# Nanobody replacements against a DUF4258 domain-containing protein

A lone tryptophan sits in a short loop between a strand and a helix of the target, a DUF4258 domain-containing protein from Planctomycetia. Every structure and binding outcome described here was predicted computationally, and none was measured.

Target sequence: MMPYFTFLWTPENEQHIAEHGITKEEFEEVVMNPGERATSRSTGLPAVFGETSTGKFIFCVYEPLDDLMVLPVTAYEVE

Starting nanobody (VHH): QVQLVESGGGLVQAGGSLRLSCVVSGSDLSTRNMGWYRQAPGKQRELVAAIFSDGSTHYVDSVKGRFTISKDNAKKTVYLQMNSLKPEDTADYFCNLLGQYDSGRPVWGQGTQVTVSS

This is the structural model for those sequences.
Amino acid sequence: MMPYFTFLWTPENEQHIAEHGITKEEFEEVVMNPGERATSRSTGLPAVFGETSTGKFIFCVYEPLDDLMVLPVTAYEVE
Amino acid sequence: QVQLVESGGGLVQAGGSLRLSCVVSGSDLSTRNMGWYRQAPGKQRELVAAIFSDGSTHYVDSVKGRFTISKDNAKKTVYLQMNSLKPEDTADYFCNLLGQYDSGRPVWGQGTQVTVSS
Repeated sequence: MMPYFTFLWTPENEQHIAEHGITKEEFEEVVMNPGERATSRSTGLPAVFGETSTGKFIFCVYEPLDDLMVLPVTAYEVE
Repeated sequence: QVQLVESGGGLVQAGGSLRLSCVVSGSDLSTRNMGWYRQAPGKQRELVAAIFSDGSTHYVDSVKGRFTISKDNAKKTVYLQMNSLKPEDTADYFCNLLGQYDSGRPVWGQGTQVTVSS
């Protein structure tokens, strides 16, 4: 469904996602192979659900910068 | 808490130039990623250009080579230099934080209108 993305990682967003217990590899995995697409209610940004190869079910929010480049915003494990 | 005040818009002939300013208060601009966005009537607000805390920049294809985003941390101001303006650039222009929305995006400012006539 989604094409290959370039992820624009910054120290700020990498640290933010890590505070939620999610690695940038887990984030990228789910965004590139999503289960279900959604919209973040707090931001209005596109989001996806997916299961990581490490066994987590996570929700990933990103801001599209162009067709193939995204800025990771937040992620968290969904129970 | 973060407040954003845009200025510098106006009416300009196609091919002309404008420089937009965005004064950012309530946050340290040197540690923030910032974006310029635009919204034409009846359309969604869309990113135009971004400047990251390390000074690197990103532009959407439709403005690449024509627009330049920059900042002055001491003046707490983000700029958008717009050259070779086209009627399709007509929109309200807004600045905001980029990708840092843990407690929600700051309230958008009033924007600054750019109208490009042919």

Residues are numbered sequentially along each chain, without an antibody numbering scheme. Each candidate was built on the baseline, the best design up to that point, and compared with it. The starting nanobody could not be placed on the target with confidence.

## F52Y/H58F/G104N

With F52Y and H58F in CDR2 and G104N in CDR3, the nanobody was expected to be a weaker binder. The replacements added a hydroxyl, made one ring nonpolar and removed a flexible glycine. Neither design had a reliable placement, so contacts could not explain the difference.

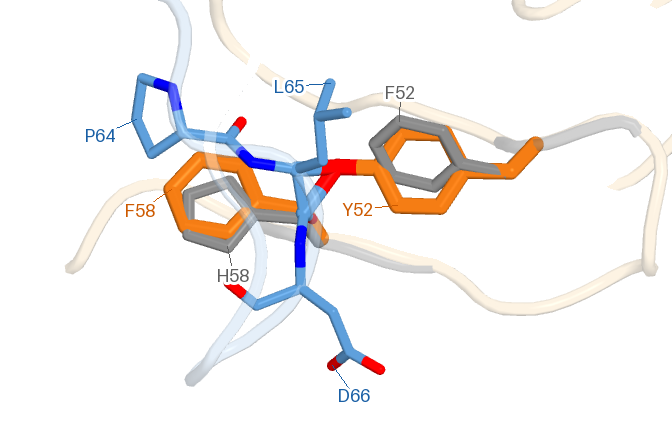
H58F and F52Y near target P64, L65 and D66, with the old binder laid onto the new pose, old side chains gray, new ones orange and target residues blue. Throughout, dashed lines are the polar contacts of just the one model drawn; the description keeps to bonds found in a majority of the models.

## L98A/D102S/R105M

The CDR3 candidate L98A/D102S/R105M was expected to bind more weakly. It shortened a hydrophobic side chain and removed two opposite charges. Its position on the target remained uncertain, and the baseline was kept.

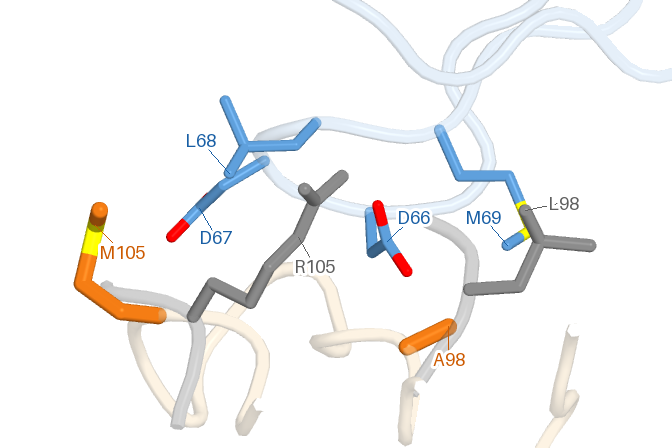
L98A and R105M with target D66, D67, L68 and M69, the old binder laid onto the new pose.

## H58L/G99R/D102E

Combining H58L in CDR2 with G99R and D102E in CDR3 gave a predicted weaker binder. An arginine might seem suited to this acidic target, but no dependable interface emerged.

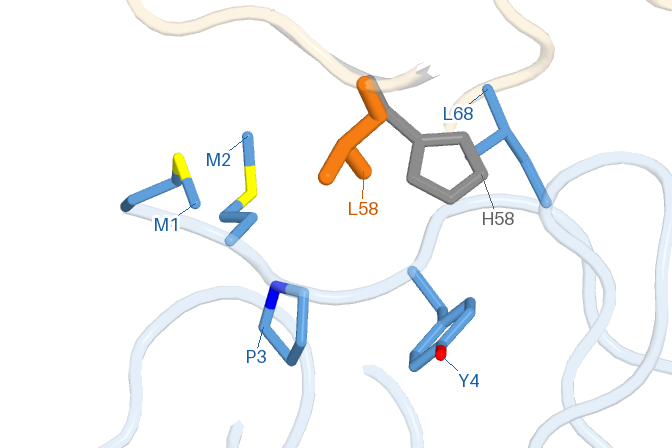
H58L with target M1, M2, P3, Y4 and L68, the old binder laid onto the new pose.

## S53T/G99S/D102F

Weaker binding was also expected of S53T/G99S/D102F. It added a methyl group in CDR2, and a small polar side chain and an aromatic ring in CDR3, without settling the nanobody on the target.

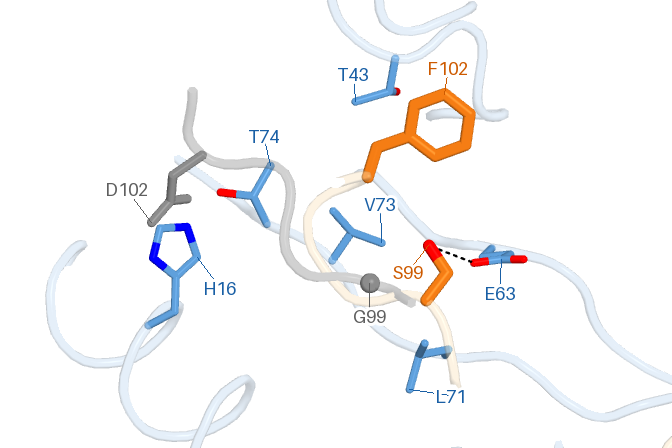
G99S and D102F with target H16, T43, E63, L71, V73 and T74.

## F52Y/G99A

The pair F52Y/G99A was expected to make a weaker binder. These small additions, a hydroxyl in CDR2 and a methyl in CDR3, left the binding geometry unresolved.

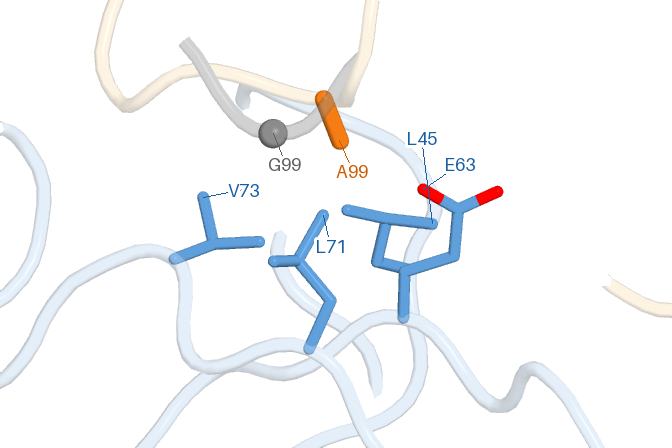
G99A with target L45, E63, L71 and V73.

## H58I/L98H/D102T

For H58I/L98H/D102T, the prediction was weaker binding. CDR2 gained an aliphatic side chain, while CDR3 lost one along with a negative charge. There were again no trustworthy contacts to interpret, and the starting sequence remained the baseline.

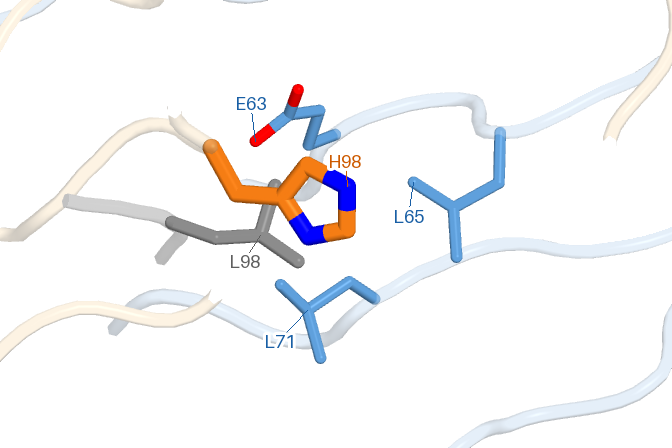
L98H with target E63, L65 and L71.

## G99A/Y101H/R105T

The CDR3 replacements G99A/Y101H/R105T produced what was expected to be a stronger binder. A defined interface now appeared. Nanobody A99 rested against target E63 and hydrogen-bonded to it through the backbone. Nanobody H101 lay against target H16 and V73, while T105 only grazed target S42.

Alanine may have restrained the loop in a useful shape. However, G99A had not sufficed alongside F52Y, and the gain could not be assigned to any one replacement. All three entered the baseline.

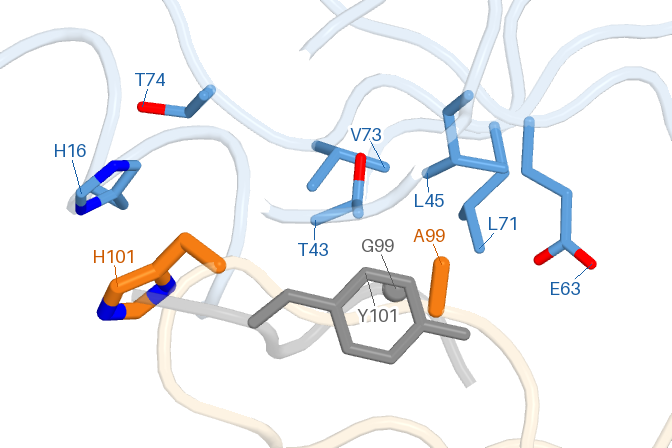
Y101H and G99A with target H16, T43, L45, E63, L71, V73 and T74.

## F52Y/H101W

With F52Y/H101W, the nanobody was expected to be a much stronger binder. In CDR2, F52 had touched target L8 and T10. Tyrosine kept those contacts, reached P11 and hydrogen-bonded to the backbone of W9, the lone tryptophan. In CDR3, W101 retained the histidine's contacts with target H16 and V73, and added both packing and a backbone hydrogen bond with N13.

Elsewhere, nanobody N33 gained a hydrogen bond to target E12, and framework L47 formed a main-chain hydrogen bond with target L65. Framework E46 came close to target D66, a potentially repulsive pairing.

The tyrosine hydroxyl plausibly anchored CDR2 while the larger indole covered more of the surface between helix and strand, though their contributions were not separated. Both replacements were carried forward.

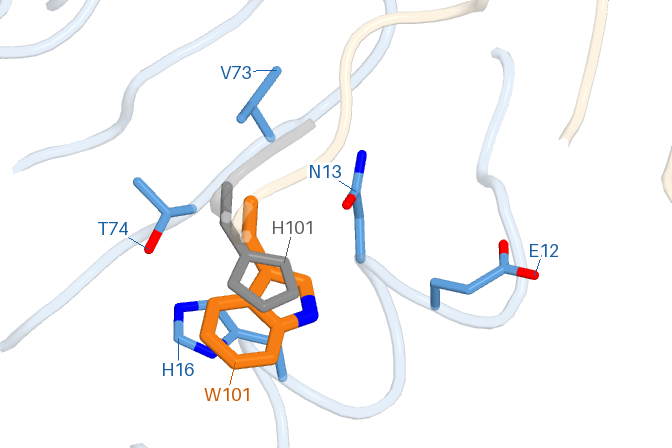
H101W with target E12, N13, H16, V73 and T74.

## H58F/G104N

Adding H58F/G104N gave a predicted stronger binder. In CDR2, H58 had contacted target L8, whereas phenylalanine lay against both L8 and M69. A nonpolar ring probably suited these hydrophobic neighbours better. CDR3 position 104 made no persistent target contact before or after, although an indirect effect remained possible. Framework Y37 lost its hydrogen bond to target E63.

This candidate became the baseline. It now carried F52Y/H58F/G104N, the very set that had fared worse on the starting sequence, which suggested that their value depended on the rest of CDR3.

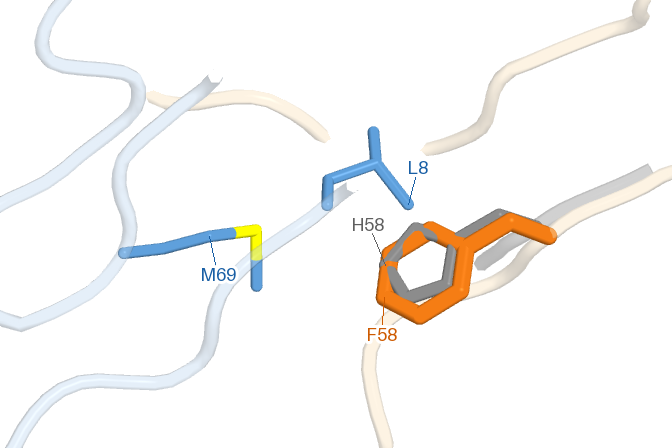
H58F with target L8 and M69.

## A50V/F58S/W101F

The candidate A50V/F58S/W101F was expected to be a much weaker binder, and it could no longer be placed reliably. Serine removed the CDR2 ring that had covered target L8 and M69, and phenylalanine offered less surface than tryptophan to target N13, H16 and V73. Valine added bulk where nanobody A50 had just brushed L8. Lost packing, crowding or both could have been responsible.

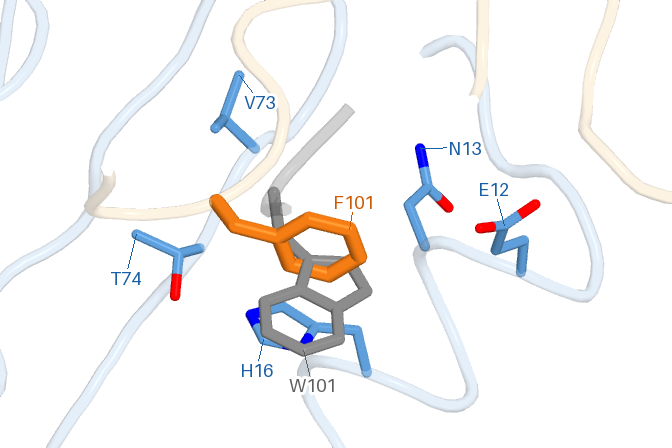
W101F with target E12, N13, H16, V73 and T74.

## N33V/S53T/Q100W

Far weaker binding was predicted for N33V/S53T/Q100W, which changed one residue in each CDR. All three had faced target E12: N33 hydrogen-bonded to it, S53 touched it lightly and Q100 rested against it. Valine could not supply the side-chain hydrogen bond, and tryptophan added considerable bulk. The candidate lacked a dependable pose, perhaps because the glutamate needed compact, polar neighbours.

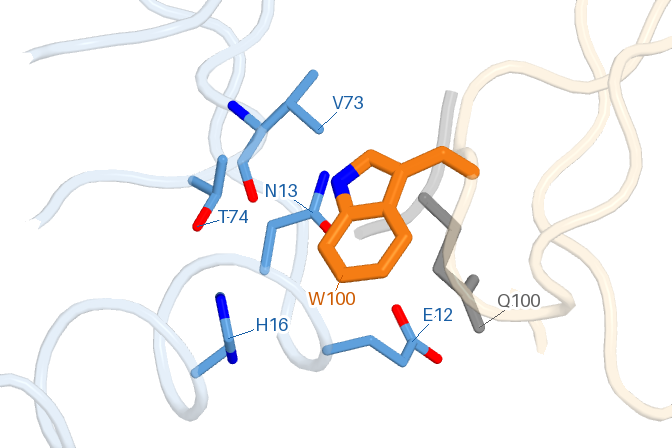
Q100W with target E12, N13, H16, V73 and T74, the variant laid onto the baseline's pose.

## Y52L/L98D

Y52L/L98D was expected to yield a much weaker binder. Leucine in CDR2 lacked the hydroxyl and ring with which Y52 had engaged target W9, T10 and P11. In CDR3, aspartate replaced a leucine that had nestled against target L71, putting negative charge near a hydrophobic residue and the acidic E63. Either change might explain why no clear interface remained.

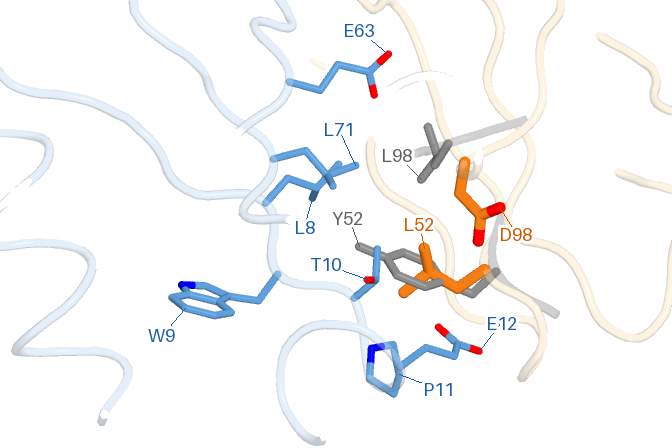
Y52L and L98D with target L8, W9, T10, P11, E12, E63 and L71, the variant laid onto the baseline's pose.

## N33Y/Y52N/S53R

The combination N33Y/Y52N/S53R was likewise expected to bind far more weakly. Tyrosine and arginine can both donate hydrogen bonds, but they may have been too large for the places that nanobody N33 and S53 had occupied beside target E12. Asparagine at position 52 was probably too short to reach the target W9 backbone as tyrosine had. With the placement uncertain, these explanations stayed tentative.

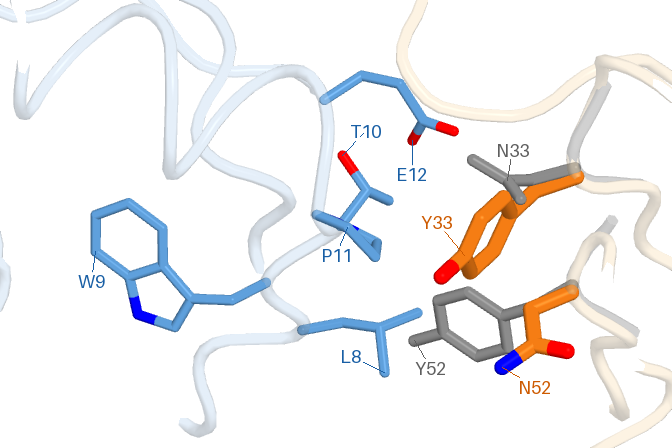
N33Y and Y52N with target L8, W9, T10, P11 and E12, the variant laid onto the baseline's pose.

## Y52V/L98S

A much weaker binder was expected from Y52V/L98S. The nanobody still docked, but in a shifted position. V52 touched target L8 and T10, without tyrosine's P11 contact or hydrogen bond to W9. S98 only skimmed target E63, L65 and L71, where leucine had packed against L71.

Nanobody N33 lost its bond to target E12, and Y37 left target L65. Nanobody S53 and W101 now engaged E12, T105 met target T43, and E46 moved away from target D66. These changes apparently did not compensate for shrinking the two side chains.

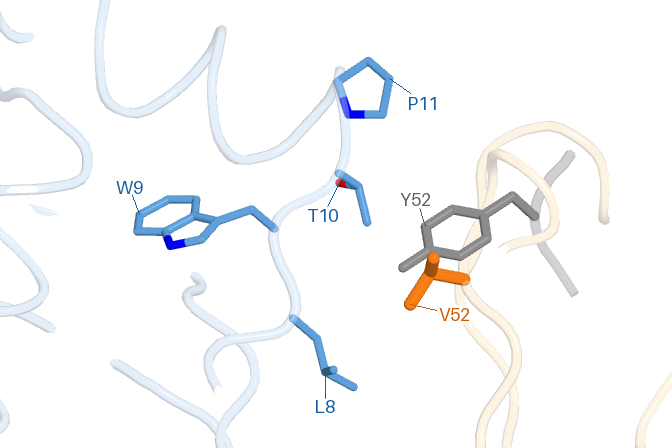
Y52V with target L8, W9, T10 and P11.

## Y52E/F58L

With Y52E/F58L in CDR2, the candidate was expected to be a far weaker binder, and its orientation became uncertain. Unlike tyrosine, a charged glutamate could not donate a hydrogen bond to the target W9 backbone, and it may have been repelled by nearby E12. Leucine kept position 58 hydrophobic but gave up the flat face that had met target L8 and M69. Its own cost was not isolated.

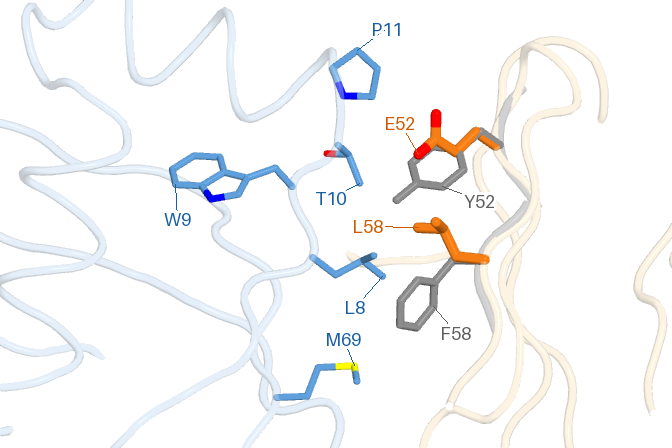
Y52E and F58L with target L8, W9, T10, P11 and M69, the variant laid onto the baseline's pose.

## S53G/L98E

Predicted binding was much weaker for S53G/L98E, which also lacked a credible pose. Nanobody S53 had made only slight contact with target E12, although glycine could have loosened CDR2. Glutamate at position 98 exchanged hydrophobic packing against target L71 for a charge near E63. That seemed the likelier cause, since the candidates with aspartate or serine there had also fared poorly.

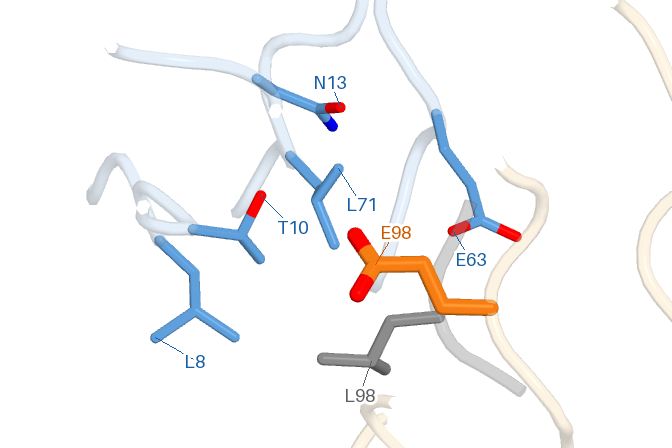
L98E with target L8, T10, N13, E63 and L71, the variant laid onto the baseline's pose.

## Y52F/F58H/W101G

Y52F/F58H/W101G, which restored two original CDR2 residues and removed the CDR3 indole, was expected to be a much weaker binder. The pose shifted. F52 touched only target L8, with no bond to W9, and H58 kept M69 but lost L8. G101 made a main-chain hydrogen bond with target V73 in place of tryptophan's contacts with N13, H16 and V73.

Nanobody Y37 regained its bond to target E63 but left L65, A99 met target V73, and D102 hydrogen-bonded to target T74. The bond from nanobody N33 to target E12 disappeared, as did the approach of E46 to D66. The new polar contacts seemed a poor substitute for the lost aromatic packing, and the baseline was kept.

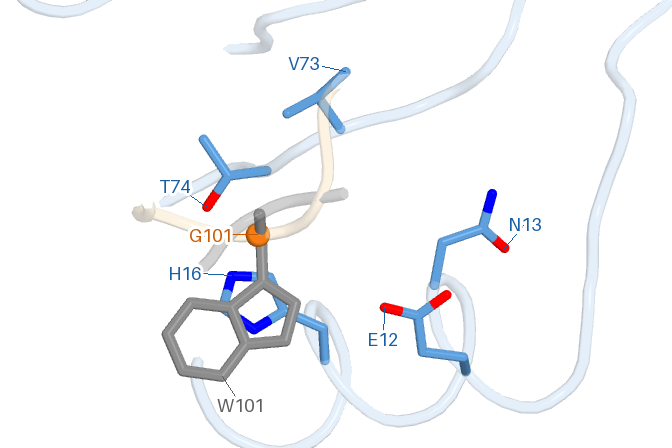
W101G with target E12, N13, H16, V73 and T74.

## F52Y/H58F/G99A/Y101W/G104N/R105T

The best design overall carried these six replacements relative to the start. It was expected to be a much stronger binder than the starting nanobody, and its interface was modelled with confidence.

Final sequence: QVQLVESGGGLVQAGGSLRLSCVVSGSDLSTRNMGWYRQAPGKQRELVAAIYSDGSTFYVDSVKGRFTISKDNAKKTVYLQMNSLKPEDTADYFCNLLAQWDSNTPVWGQGTQVTVSS

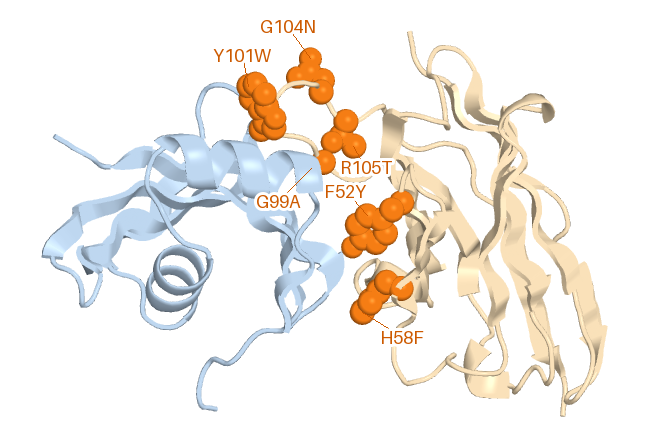
The final complex, with the target pale blue, the nanobody pale orange and side chains that differ from the start shown as orange spheres.

The predictions favored three aromatic residues on the nanobody. Tyrosine at 52 covered target T10 and P11 while hydrogen-bonding to the W9 backbone, phenylalanine at 58 met hydrophobic L8 and M69, and tryptophan at 101 spanned N13, H16 and V73. Beside them, they favored leucine at 98 against target L71 and a small alanine at 99, with backbone hydrogen bonds to N13 and E63. Target E12 appeared best served by the polar nanobody residues N33 and Q100, while framework Y37 and L47 held target L65.

The predictions disfavored candidates that shrank the aromatic side chains, placed acidic residues at 52 or 98, or added bulk around target E12. Because replacements always came in groups, these preferences describe combinations more securely than they describe any single position.